# Interface mutations in an antibody Fv designed against a Cellvibrio protein

The target was a regulator of ribonuclease activity B domain-containing protein from Cellvibrio, possibly a single domain of it. The site spanned several strands and their neighboring helices and loops, and was rich in acidic residues. All structures and binding changes described here were predicted by computation, and none was measured.

Target sequence: MEFPNDDDGGLLQMLHEHGIDLTAPMDLEFGVHCPDEATALQIETALQAAGYKAHALYDEGDLEEGEVMTAENEESWPFWAVVVFINMVPEYHEIQRIQAHLNELAGPLGGKSDGWGAVIE

Starting Fv: VH: QVQLVQSGAEVKKPGASVKVSCKAFGYTSTKLIIHWVRQAPGQGLEWVGWIAIIDGDTRYAQKFQGRVTMTRDTSISTAYMELSRLRSDDTAVYYCARPPIPWELRNRFYWGQGTMVTVSS VL: DIQMTQSPSSVSASVGDRVTIACQASQSIRKRLNWYQQRPGKAPQLLIYKASTLHSGVPSRFSGSGSGTDFTLTINSLQPEDFATYYCQQFYDPSWTFGGGTKLEIK

Predicted starting complex, target first:
Amino acid sequence: MEFPNDDDGGLLQMLHEHGIDLTAPMDLEFGVHCPDEATALQIETALQAAGYKAHALYDEGDLEEGEVMTAENEESWPFWAVVVFINMVPEYHEIQRIQAHLNELAGPLGGKSDGWGAVIE
Amino acid sequence: QVQLVQSGAEVKKPGASVKVSCKAFGYTSTKLIIHWVRQAPGQGLEWVGWIAIIDGDTRYAQKFQGRVTMTRDTSISTAYMELSRLRSDDTAVYYCARPPIPWELRNRFYWGQGTMVTVSS
Amino acid sequence: DIQMTQSPSSVSASVGDRVTIACQASQSIRKRLNWYQQRPGKAPQLLIYKASTLHSGVPSRFSGSGSGTDFTLTINSLQPEDFATYYCQQFYDPSWTFGGGTKLEIK
């Protein structure tokens, strides 16, 4: 089975070669990068209103009290994201459409679709 | 649970090159980074370098600068590490590893199964 | 490079004992330190993420503590499966560095 020559096609090819049945539904996760808390919560709400199972994620980072974000301490910055959970047949064009739709909904709020994945058992 | 699968064992003579592959399963993201770490028999873990999958950007440990080249093929979700001008003290198990993606659960650092590279005269 | 100094290099202990392993960084790495368990012939297995967070599926007898430069892995009530080599790893700098390892042997 051949897949398109890009990141999404490459992941599908690897799943196929690992023996995953790509004709059956599976639980997928789609990531959306968010610049801050307010944006992540707005994006979560927008995606939920569009019918997605979406959940904002926050990592408080390692900045010490009174520290501000600088280029020198970037590894300690907090970050925000929204993860979308979808049970679906992992079809290449549908995966592409979902990522484009996430960008369409999140883009005006400052978010950006950042890929997808599945837990492999 | 399998997230990184490496190519098989290699036996090489001094002066040759070896290229080890690491297939990333499960996820794609603009933040996906593959690290390479080696372990000589009876020795500790030694970082070799990393490659960012999005743009192929790399950073190598000083010890390997000039002998190591890391590349990727996004169409098959695969990272490569090539080590040239092999010496007997390059005999080691070579691991690929990846840190968590920001929208993934943050307590997961994944390691490949390791690739034994034996350099003998 | 950030140097990681791990001690002791080996320890002999009995089942049921409490073991403490130390790791010291040459500069502050905040809490960006992992602990790994490695059995012979196997890849390292993550035990502790970010100094103190137990990785999924790791028994509660394992714990980690510390911040800045001084870190500790503690194993309470040693079990037969805990006899392995343990490594600390900093990921504060993307150029990862590892402690020299601690081999835990049965007494």
């Amino acid at each position: 089975m051949e897949f398109p020559n890009d990141d999404d096609g490459g992941l599908l090819q690897m799943l196929h070669e690992h023996g995953i049945d790509l004709t059956a539904p599976m639980d997928l996760e789609f990531g959306v990068h968010c610049p801050d808390e307010a944006t992540a919560l707005q994006i979560e709400t927008a995606l939920q209103a569009a019918g997605y199972k979406a959940h904002a994620l926050y990592d408080e980072g390692d900045l010490e009290e009174g520290e501000v974000m600088t280029a020198e301490n970037e590894e300690s910055w907090p970050f925000w994201a929204v993860v979308v959970f979808i049970n679906m047949v992992p079809e290449y064009h549908e995966i592409q459409r979902i990522q484009a739709h996430l960008n369409e909904l999140a883009g005006p709020l400052g978010g950006k679709s950042d890929g997808w994945g599945a837990v492999i058992e | 649970q399998v997230q990184l699968v490496q190519s098989g064992a290699e036996v090489k003579k001094p002066g040759a090159s070896v290229k080890v592959s690491c297939k990333a399963f499960g996820y794609t993201s603009t933040k996906l980074i593959i690290h390479w770490v080696r372990q000589a028999p009876g020795q500790g873990l030694e970082w070799v370098g990393w490659i960012a999958i999005i743009d192929g950007d790399t950073r190598y440990a000083q010890k390997f600068q000039g002998r190591v080249t890391m590349t990727r093929d996004t169409s098959i979700s695969t990272a490569y590490m090539e080590l040239s001008r092999l010496r007997s003290d390059d005999t080691a198990v070579y691991y690929c590893a990846r840190p968590p993606i920001p929208w993934e659960l943050r307590n997961r650092f994944y390691w490949g199964q390791g690739t034994m590279v034996t350099v003998s005269s | 490079d950030i140097q990681m100094t791990q001690s002791p290099s080996s320890v002999s202990a009995s089942v049921g004992d409490r073991v403490t392993i130390a790791c010291q960084a040459s500069q502050s790495i905040r809490k960006r330190l992992n602990w790994y368990q490695q059995r012979p012939g196997k890849a390292p297995q993550l035990l502790i993420y970010k100094a103190s967070t137990l990785h999924s599926g790791v028994p509660s007898r394992f714990s980690g503590s510390g911040s800045g430069t001084d870190f500790t892995l503690t194993i309470n009530s040693l079990q037969p499966e805990d006899f392995a080599t343990y490594y600390c790893q900093q990921f504060y700098d993307p150029s990862w560095t590892f402690g020299g390892g601690t081999k835990l042997e049965i007494k």

Numbering is sequential along each chain. Binder residues are labelled heavy or light, and all others belong to the target.

In the starting model, CDR-H1 ran along the target strand from D114 to A118, with backbone hydrogen bonds joining heavy G26 to A118 and heavy T28 to W116. Heavy W103 in CDR-H3 lay across the strands, while light R30, R32 and K50 faced the acidic stretch around target D62. Each step modified the parent sequence, meaning the best design up to that point.

## Step 1: light Y92K

When binding to the target was assessed for light Y92K, the variant was predicted to bind more strongly than the starting Fv. The CDR-L3 tyrosine had only grazed target E75 and S76, whereas the lysine rested against D62. Light R30 also rearranged, losing its salt bridge with target E67. A positive side chain probably suited these acidic surroundings, and the mutation was carried forward.

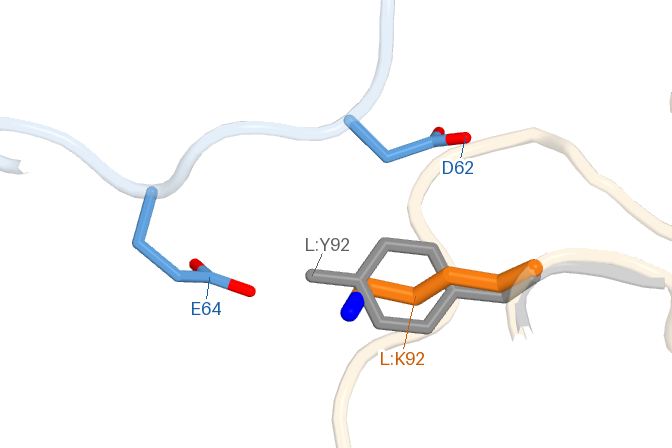
Light Y92K near target D62 and E64, with the old binder laid onto the new pose, the old side chain gray, the new one orange and target residues blue. The close-ups each come from a single predicted structure, whose polar contacts are dashed; the discussion ignores those that don't recur across predictions.

## Step 2: heavy Y27W

The binder bearing heavy Y27W greatly underperformed the parent sequence in the predictions. The CDR-H1 tyrosine had hydrogen-bonded to target E29 and packed against G117 and A118. The variant could not be placed reliably on the target, perhaps because the larger indole fitted poorly against the strand.

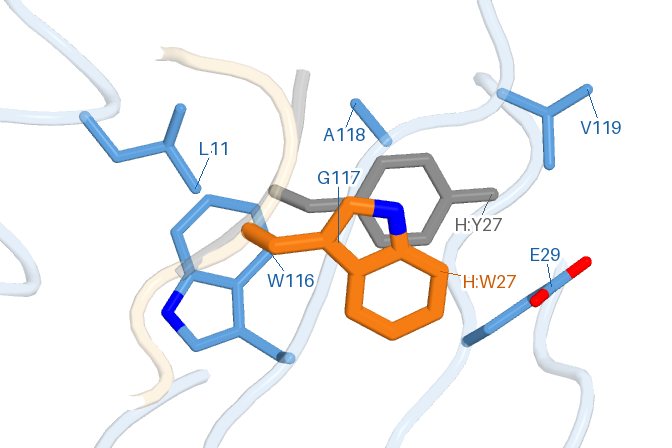
Heavy Y27W with target L11, E29 and W116 to V119.

## Step 3: heavy P102Q/R108F

Relative to the parent sequence, heavy P102Q/R108F seemed to disfavor complex formation in the model. In CDR-H3, glutamine preserved the proline's contact with target F79, while phenylalanine gave up the arginine's salt bridge to E29 and found no lasting partner. Losing the proline may also have loosened the loop, but the two effects were not separated.

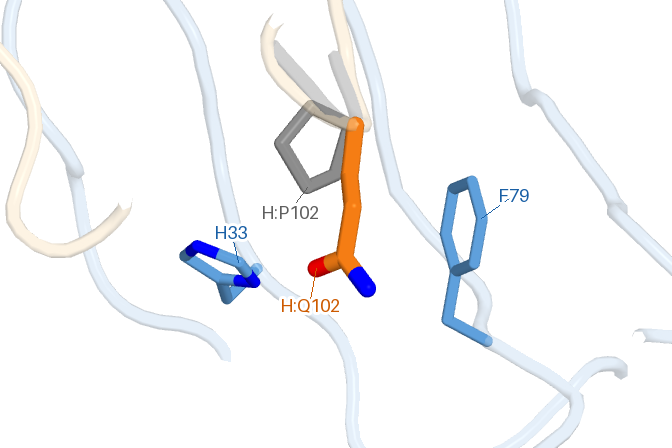
Heavy P102Q with target H33 and F79.

## Step 4: heavy T30K/light Y49R

Assessed for target binding, the heavy T30K/light Y49R variant was predicted to bind about as strongly as the parent sequence. The CDR-H1 lysine kept the backbone hydrogen bond to target D114 but lost the one from the threonine side chain. The framework arginine brushed E75, where tyrosine had made no stable contact. Neither added charge formed a salt bridge, and the pair was not kept.

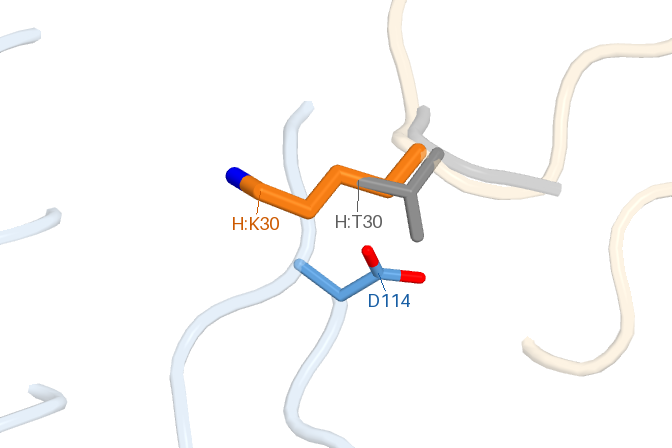
Heavy T30K with target D114.

## Step 5: heavy S29K

The binder carrying heavy S29K was predicted to fall far short of the parent sequence. The CDR-H1 serine had hydrogen-bonded to target D114, and no dependable binding geometry emerged with lysine. Although its charge complements aspartate, lysine was probably too long to replace a closely held hydroxyl.

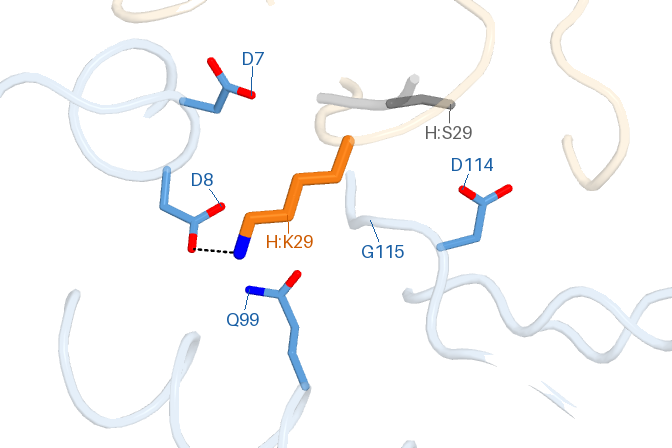
Heavy S29K with target D7, D8, D114 and G115.

## Step 6: heavy R108F/light R30I

Compared with the parent sequence, heavy R108F/light R30I appeared to strongly disfavor the modelled complex. Heavy R108 had formed a salt bridge with target E29, and light R30 in CDR-L1 had contacted D62 and hydrogen-bonded to the L63 backbone. The variant's placement was uncertain. A hydrophobic residue plausibly suited that acidic loop poorly, although light R30I was not tested alone.

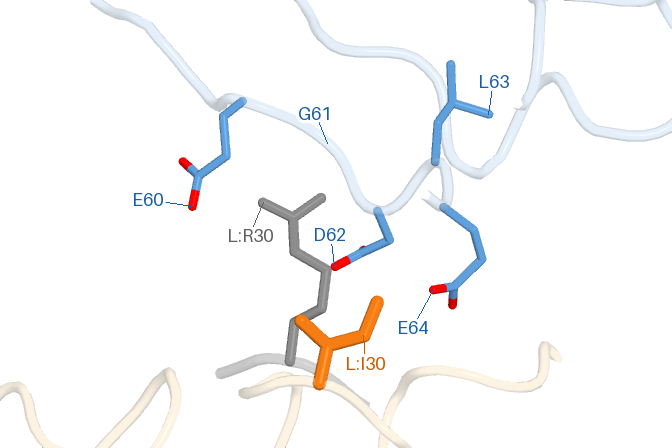
Light R30I with target E60 to E64, the variant laid onto the earlier design's pose.

## Step 7: heavy S29P

For the heavy S29P variant, computed binding was weaker than for the parent sequence. Proline lost the hydrogen bond to target D114 and only skimmed L11, W116 and G117. The binder shifted, and heavy T30 lost both of its bonds to D114. Lacking a hydroxyl and a backbone NH, proline seemed unable to support this polar network.

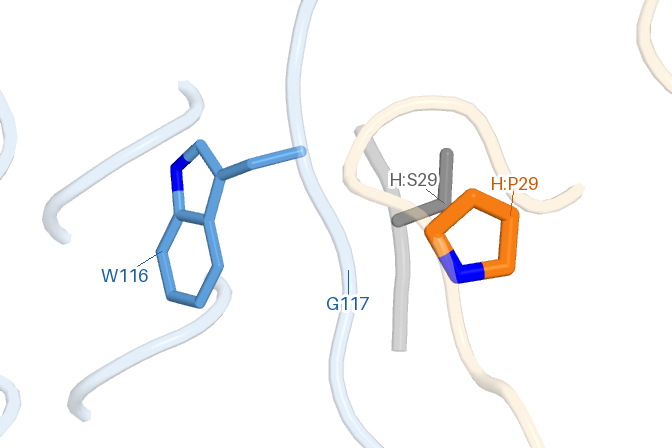
Heavy S29P with target W116 and G117, the old binder laid onto the new pose.

## Step 8: heavy Y27I

The binder bearing heavy Y27I underperformed the parent sequence in the model. Isoleucine still touched target G117 but lost the hydrogen bond to E29 and the packing against A118. A new contact between heavy F25 and target I120 did not compensate, suggesting that the tyrosine's reach and hydroxyl mattered.

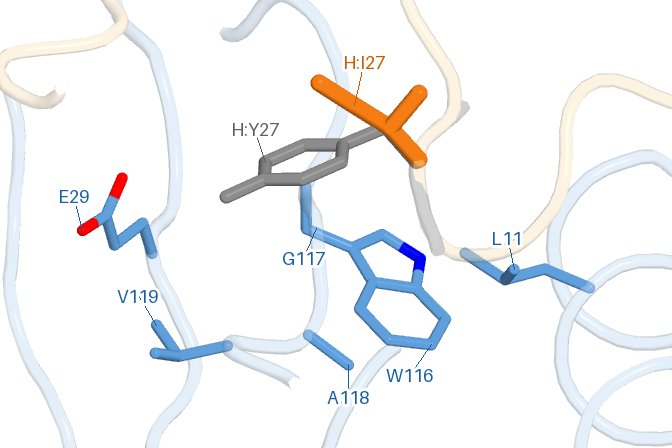
Heavy Y27I with target L11, E29 and W116 to V119.

## Step 9: heavy T28H

Relative to the parent sequence, heavy T28H was predicted to disfavor complex formation. Histidine retained the backbone pairing with target W116 and added a hydrogen bond to D7. However, it lost the threonine's packing against L11 and its side-chain bond to the W116 backbone. The compact threonine apparently fitted better between helix and strand.

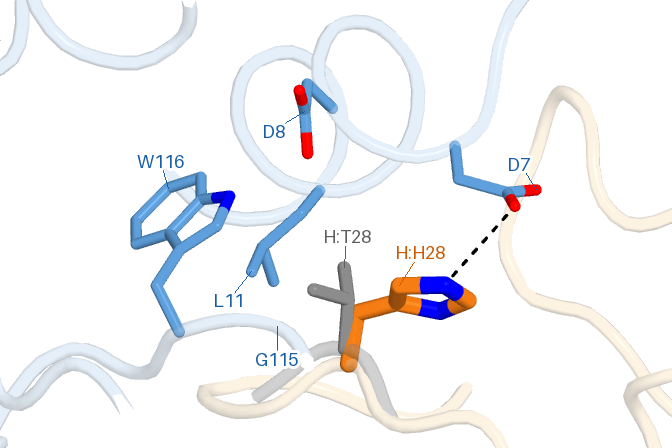
Heavy T28H with target D7, L11 and W116.

## Step 10: heavy S29N

When heavy S29N was assessed, its predicted binding was much weaker than that of the parent sequence. Asparagine made no persistent target contact, so the serine's bond to D114 disappeared. Heavy T30 also lost its bonds to D114, and heavy Y27 its contact with A118. Polarity alone thus seemed insufficient without serine's small size.

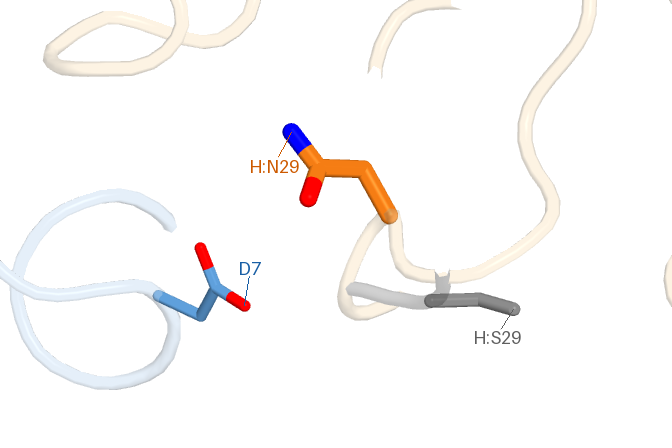
Heavy S29N with target D7, the old binder laid onto the new pose.

## Step 11: heavy R108E

The binder with heavy R108E performed much like the parent sequence in the predictions. The charge reversal removed the salt bridge to target E29, while heavy T74 gained a hydrogen bond to D7. That bridge therefore appeared dispensable, and its loss was unlikely by itself to explain steps 3 and 6. The mutation was not retained.

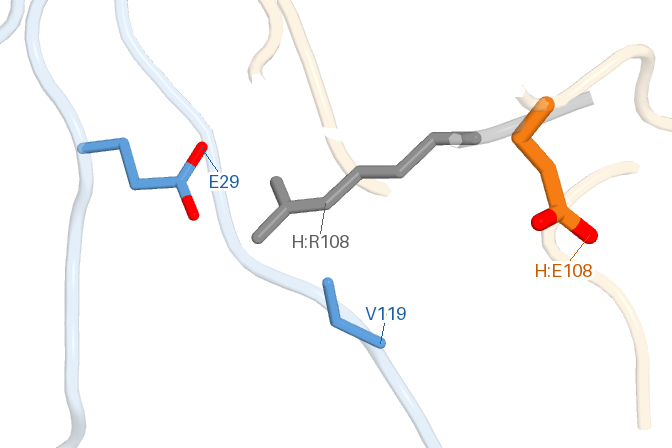
Heavy R108E with target E29 and V119.

## Step 12: heavy A52G/N107G

Against the parent sequence, heavy A52G/N107G seemed to favor complex formation in the model. Neither position, in CDR-H2 and CDR-H3 respectively, steadily contacted the target before or after. Elsewhere, heavy I54 gained packing against target D7, light K50 formed a salt bridge with D59, and heavy T28 traded its D7 contact and a hydrogen bond for packing against W116. The glycines may have let the loops settle differently, though the contacts gave no direct explanation. Both mutations were carried forward.

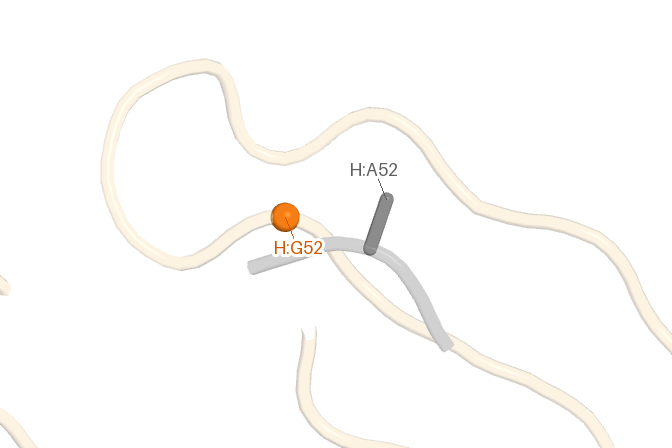
Heavy A52G, with no target residue close enough to be drawn.

## Step 13: heavy Y27I/R106L

On assessment, the heavy Y27I/R106L variant was expected to bind less strongly than the new parent sequence. Isoleucine again kept only the contact with target G117, and neither residue at heavy position 106 engaged the target consistently. Given step 8, losing the tyrosine was the likelier cause.

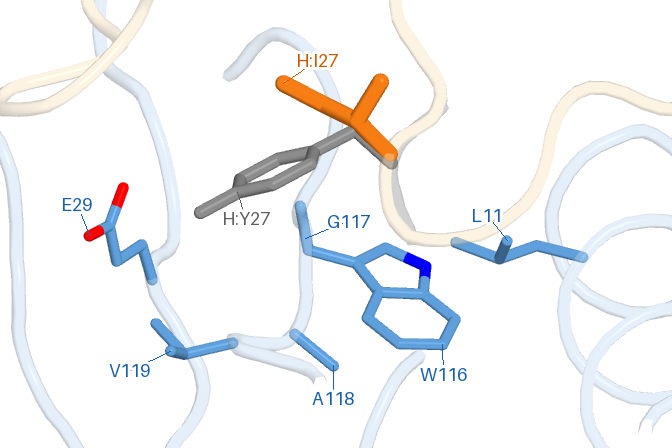
Heavy Y27I beside target E29, G117 and A118.

## Step 14: light P94K

The binder bearing light P94K was predicted to outperform the parent sequence. The CDR-L3 proline had made no stable contact. Lysine formed a salt bridge with target E74, packed against E74 and E75, and made a backbone-to-backbone hydrogen bond with E72. Heavy K31 and heavy R59 also gained salt bridges to E74 and E72, respectively. A positive charge and a less constrained backbone probably helped engage this acidic patch, and the mutation was kept.

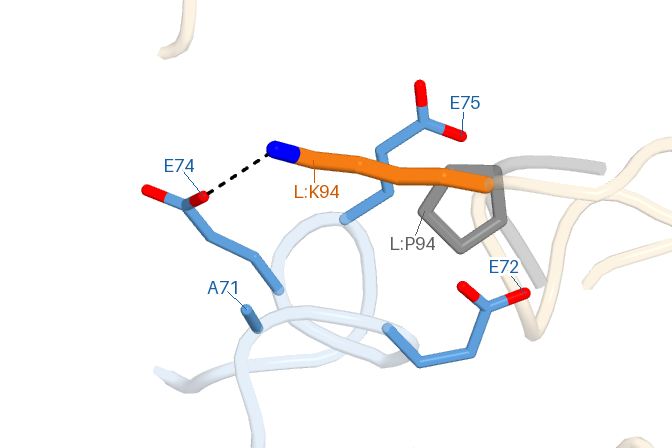
Light P94K with target A71, E72, E74 and E75.

## Step 15: heavy Y27R

Relative to the parent sequence, heavy Y27R appeared to sharply disfavor the computed complex. Arginine formed a salt bridge with target E29 but lost the tyrosine's packing against E29 and G117. Heavy W103 lost a hydrogen bond to D114, and heavy K23 its salt bridge to E17. Charge pairing apparently could not replace the fit of the phenol ring.

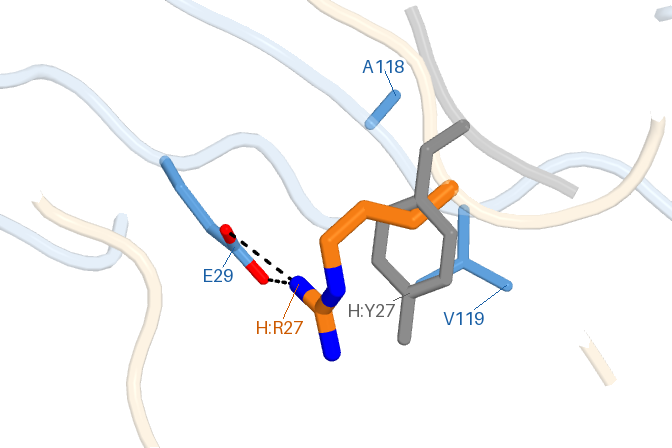
Heavy Y27R with target E29, A118 and V119, the old binder laid onto the new pose.

## Step 16: light W96H

For light W96H, modelled binding to the target was weaker than for the parent sequence. The CDR-L3 tryptophan had hydrogen-bonded to target E75, whereas histidine held no steady contact, possibly because it was too short. Nearby, light K92 lost its contact with L63, and light D93 its contact with E72.

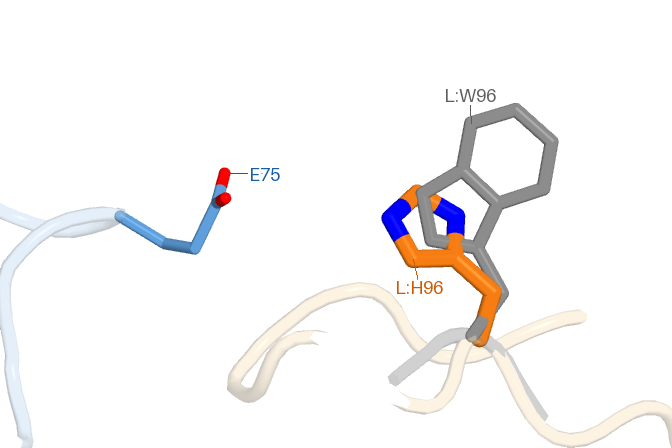
Light W96H with target E75.

## Step 17: heavy T28I/S29D

The binder carrying heavy T28I/S29D performed far below the parent sequence in the predictions. CDR-H1 slid along the target strand, moving the backbone bond of heavy position 28 from W116 to A118. Isoleucine packed against L11, M14 and I120, while aspartate lost the serine's bonds to D114. Heavy K23 and heavy F25 both lost contact with M14. Repulsion between the new aspartate and D114 may have driven the shift, but neither mutation was tested alone.

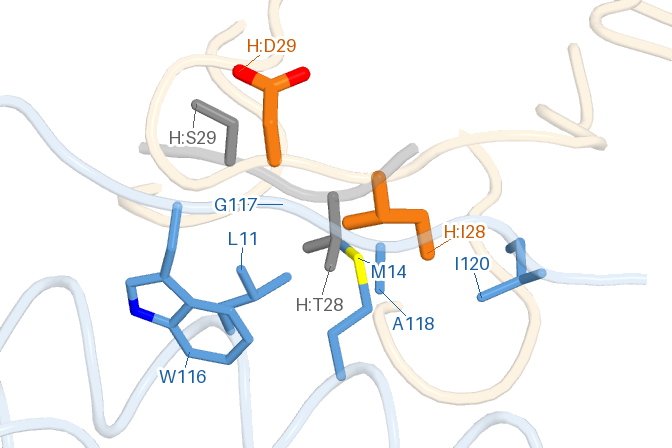
Heavy T28I/S29D with target L11, M14, W116, A118 and I120, the old binder laid onto the new pose.

## The resulting design and the target's preferences

The best design came from step 14 and combined heavy A52G/N107G with light Y92K/P94K. It was predicted to bind far better than the starting Fv, through a confidently modelled interface.

Final Fv: VH: QVQLVQSGAEVKKPGASVKVSCKAFGYTSTKLIIHWVRQAPGQGLEWVGWIGIIDGDTRYAQKFQGRVTMTRDTSISTAYMELSRLRSDDTAVYYCARPPIPWELRGRFYWGQGTMVTVSS VL: DIQMTQSPSSVSASVGDRVTIACQASQSIRKRLNWYQQRPGKAPQLLIYKASTLHSGVPSRFSGSGSGTDFTLTINSLQPEDFATYYCQQFKDKSWTFGGGTKLEIK

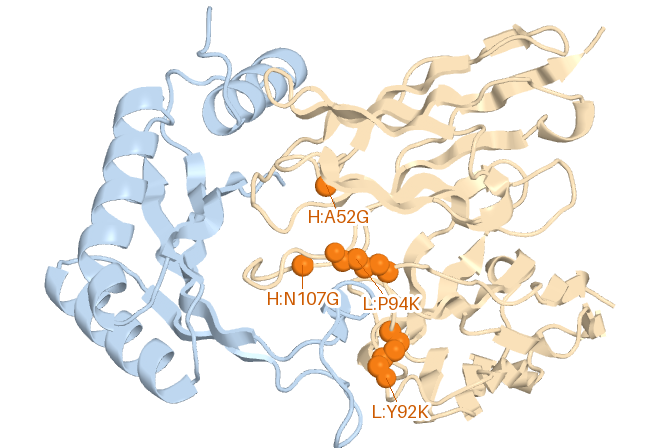
The final complex, with the target pale blue, the binder pale orange and side chains that differ from the start as orange spheres.

Along the target strand, the predictions favored backbone pairing supported by closely fitting side chains: tyrosine at heavy 27 for target E29 and G117, threonine at heavy 28 for L11 and W116, and serine at heavy 29 for D114. Heavy W103 covered the strands and heavy F25 met the helix at M14 and H18, although neither was varied.

At the acidic region from D59 to E75, the predictions favored lysines at light 92 and 94 alongside the existing basic light-chain residues, with light W96 donating a hydrogen bond to E75. Glycines at heavy 52 and 107 were favored as a pair.

The predictions disfavored larger or rigid residues at heavy 28 and 29, and every replacement tried for heavy Y27. Despite the target's acidity, added positive charge appeared useful only where it reached the acidic surface without displacing a close-fitting contact.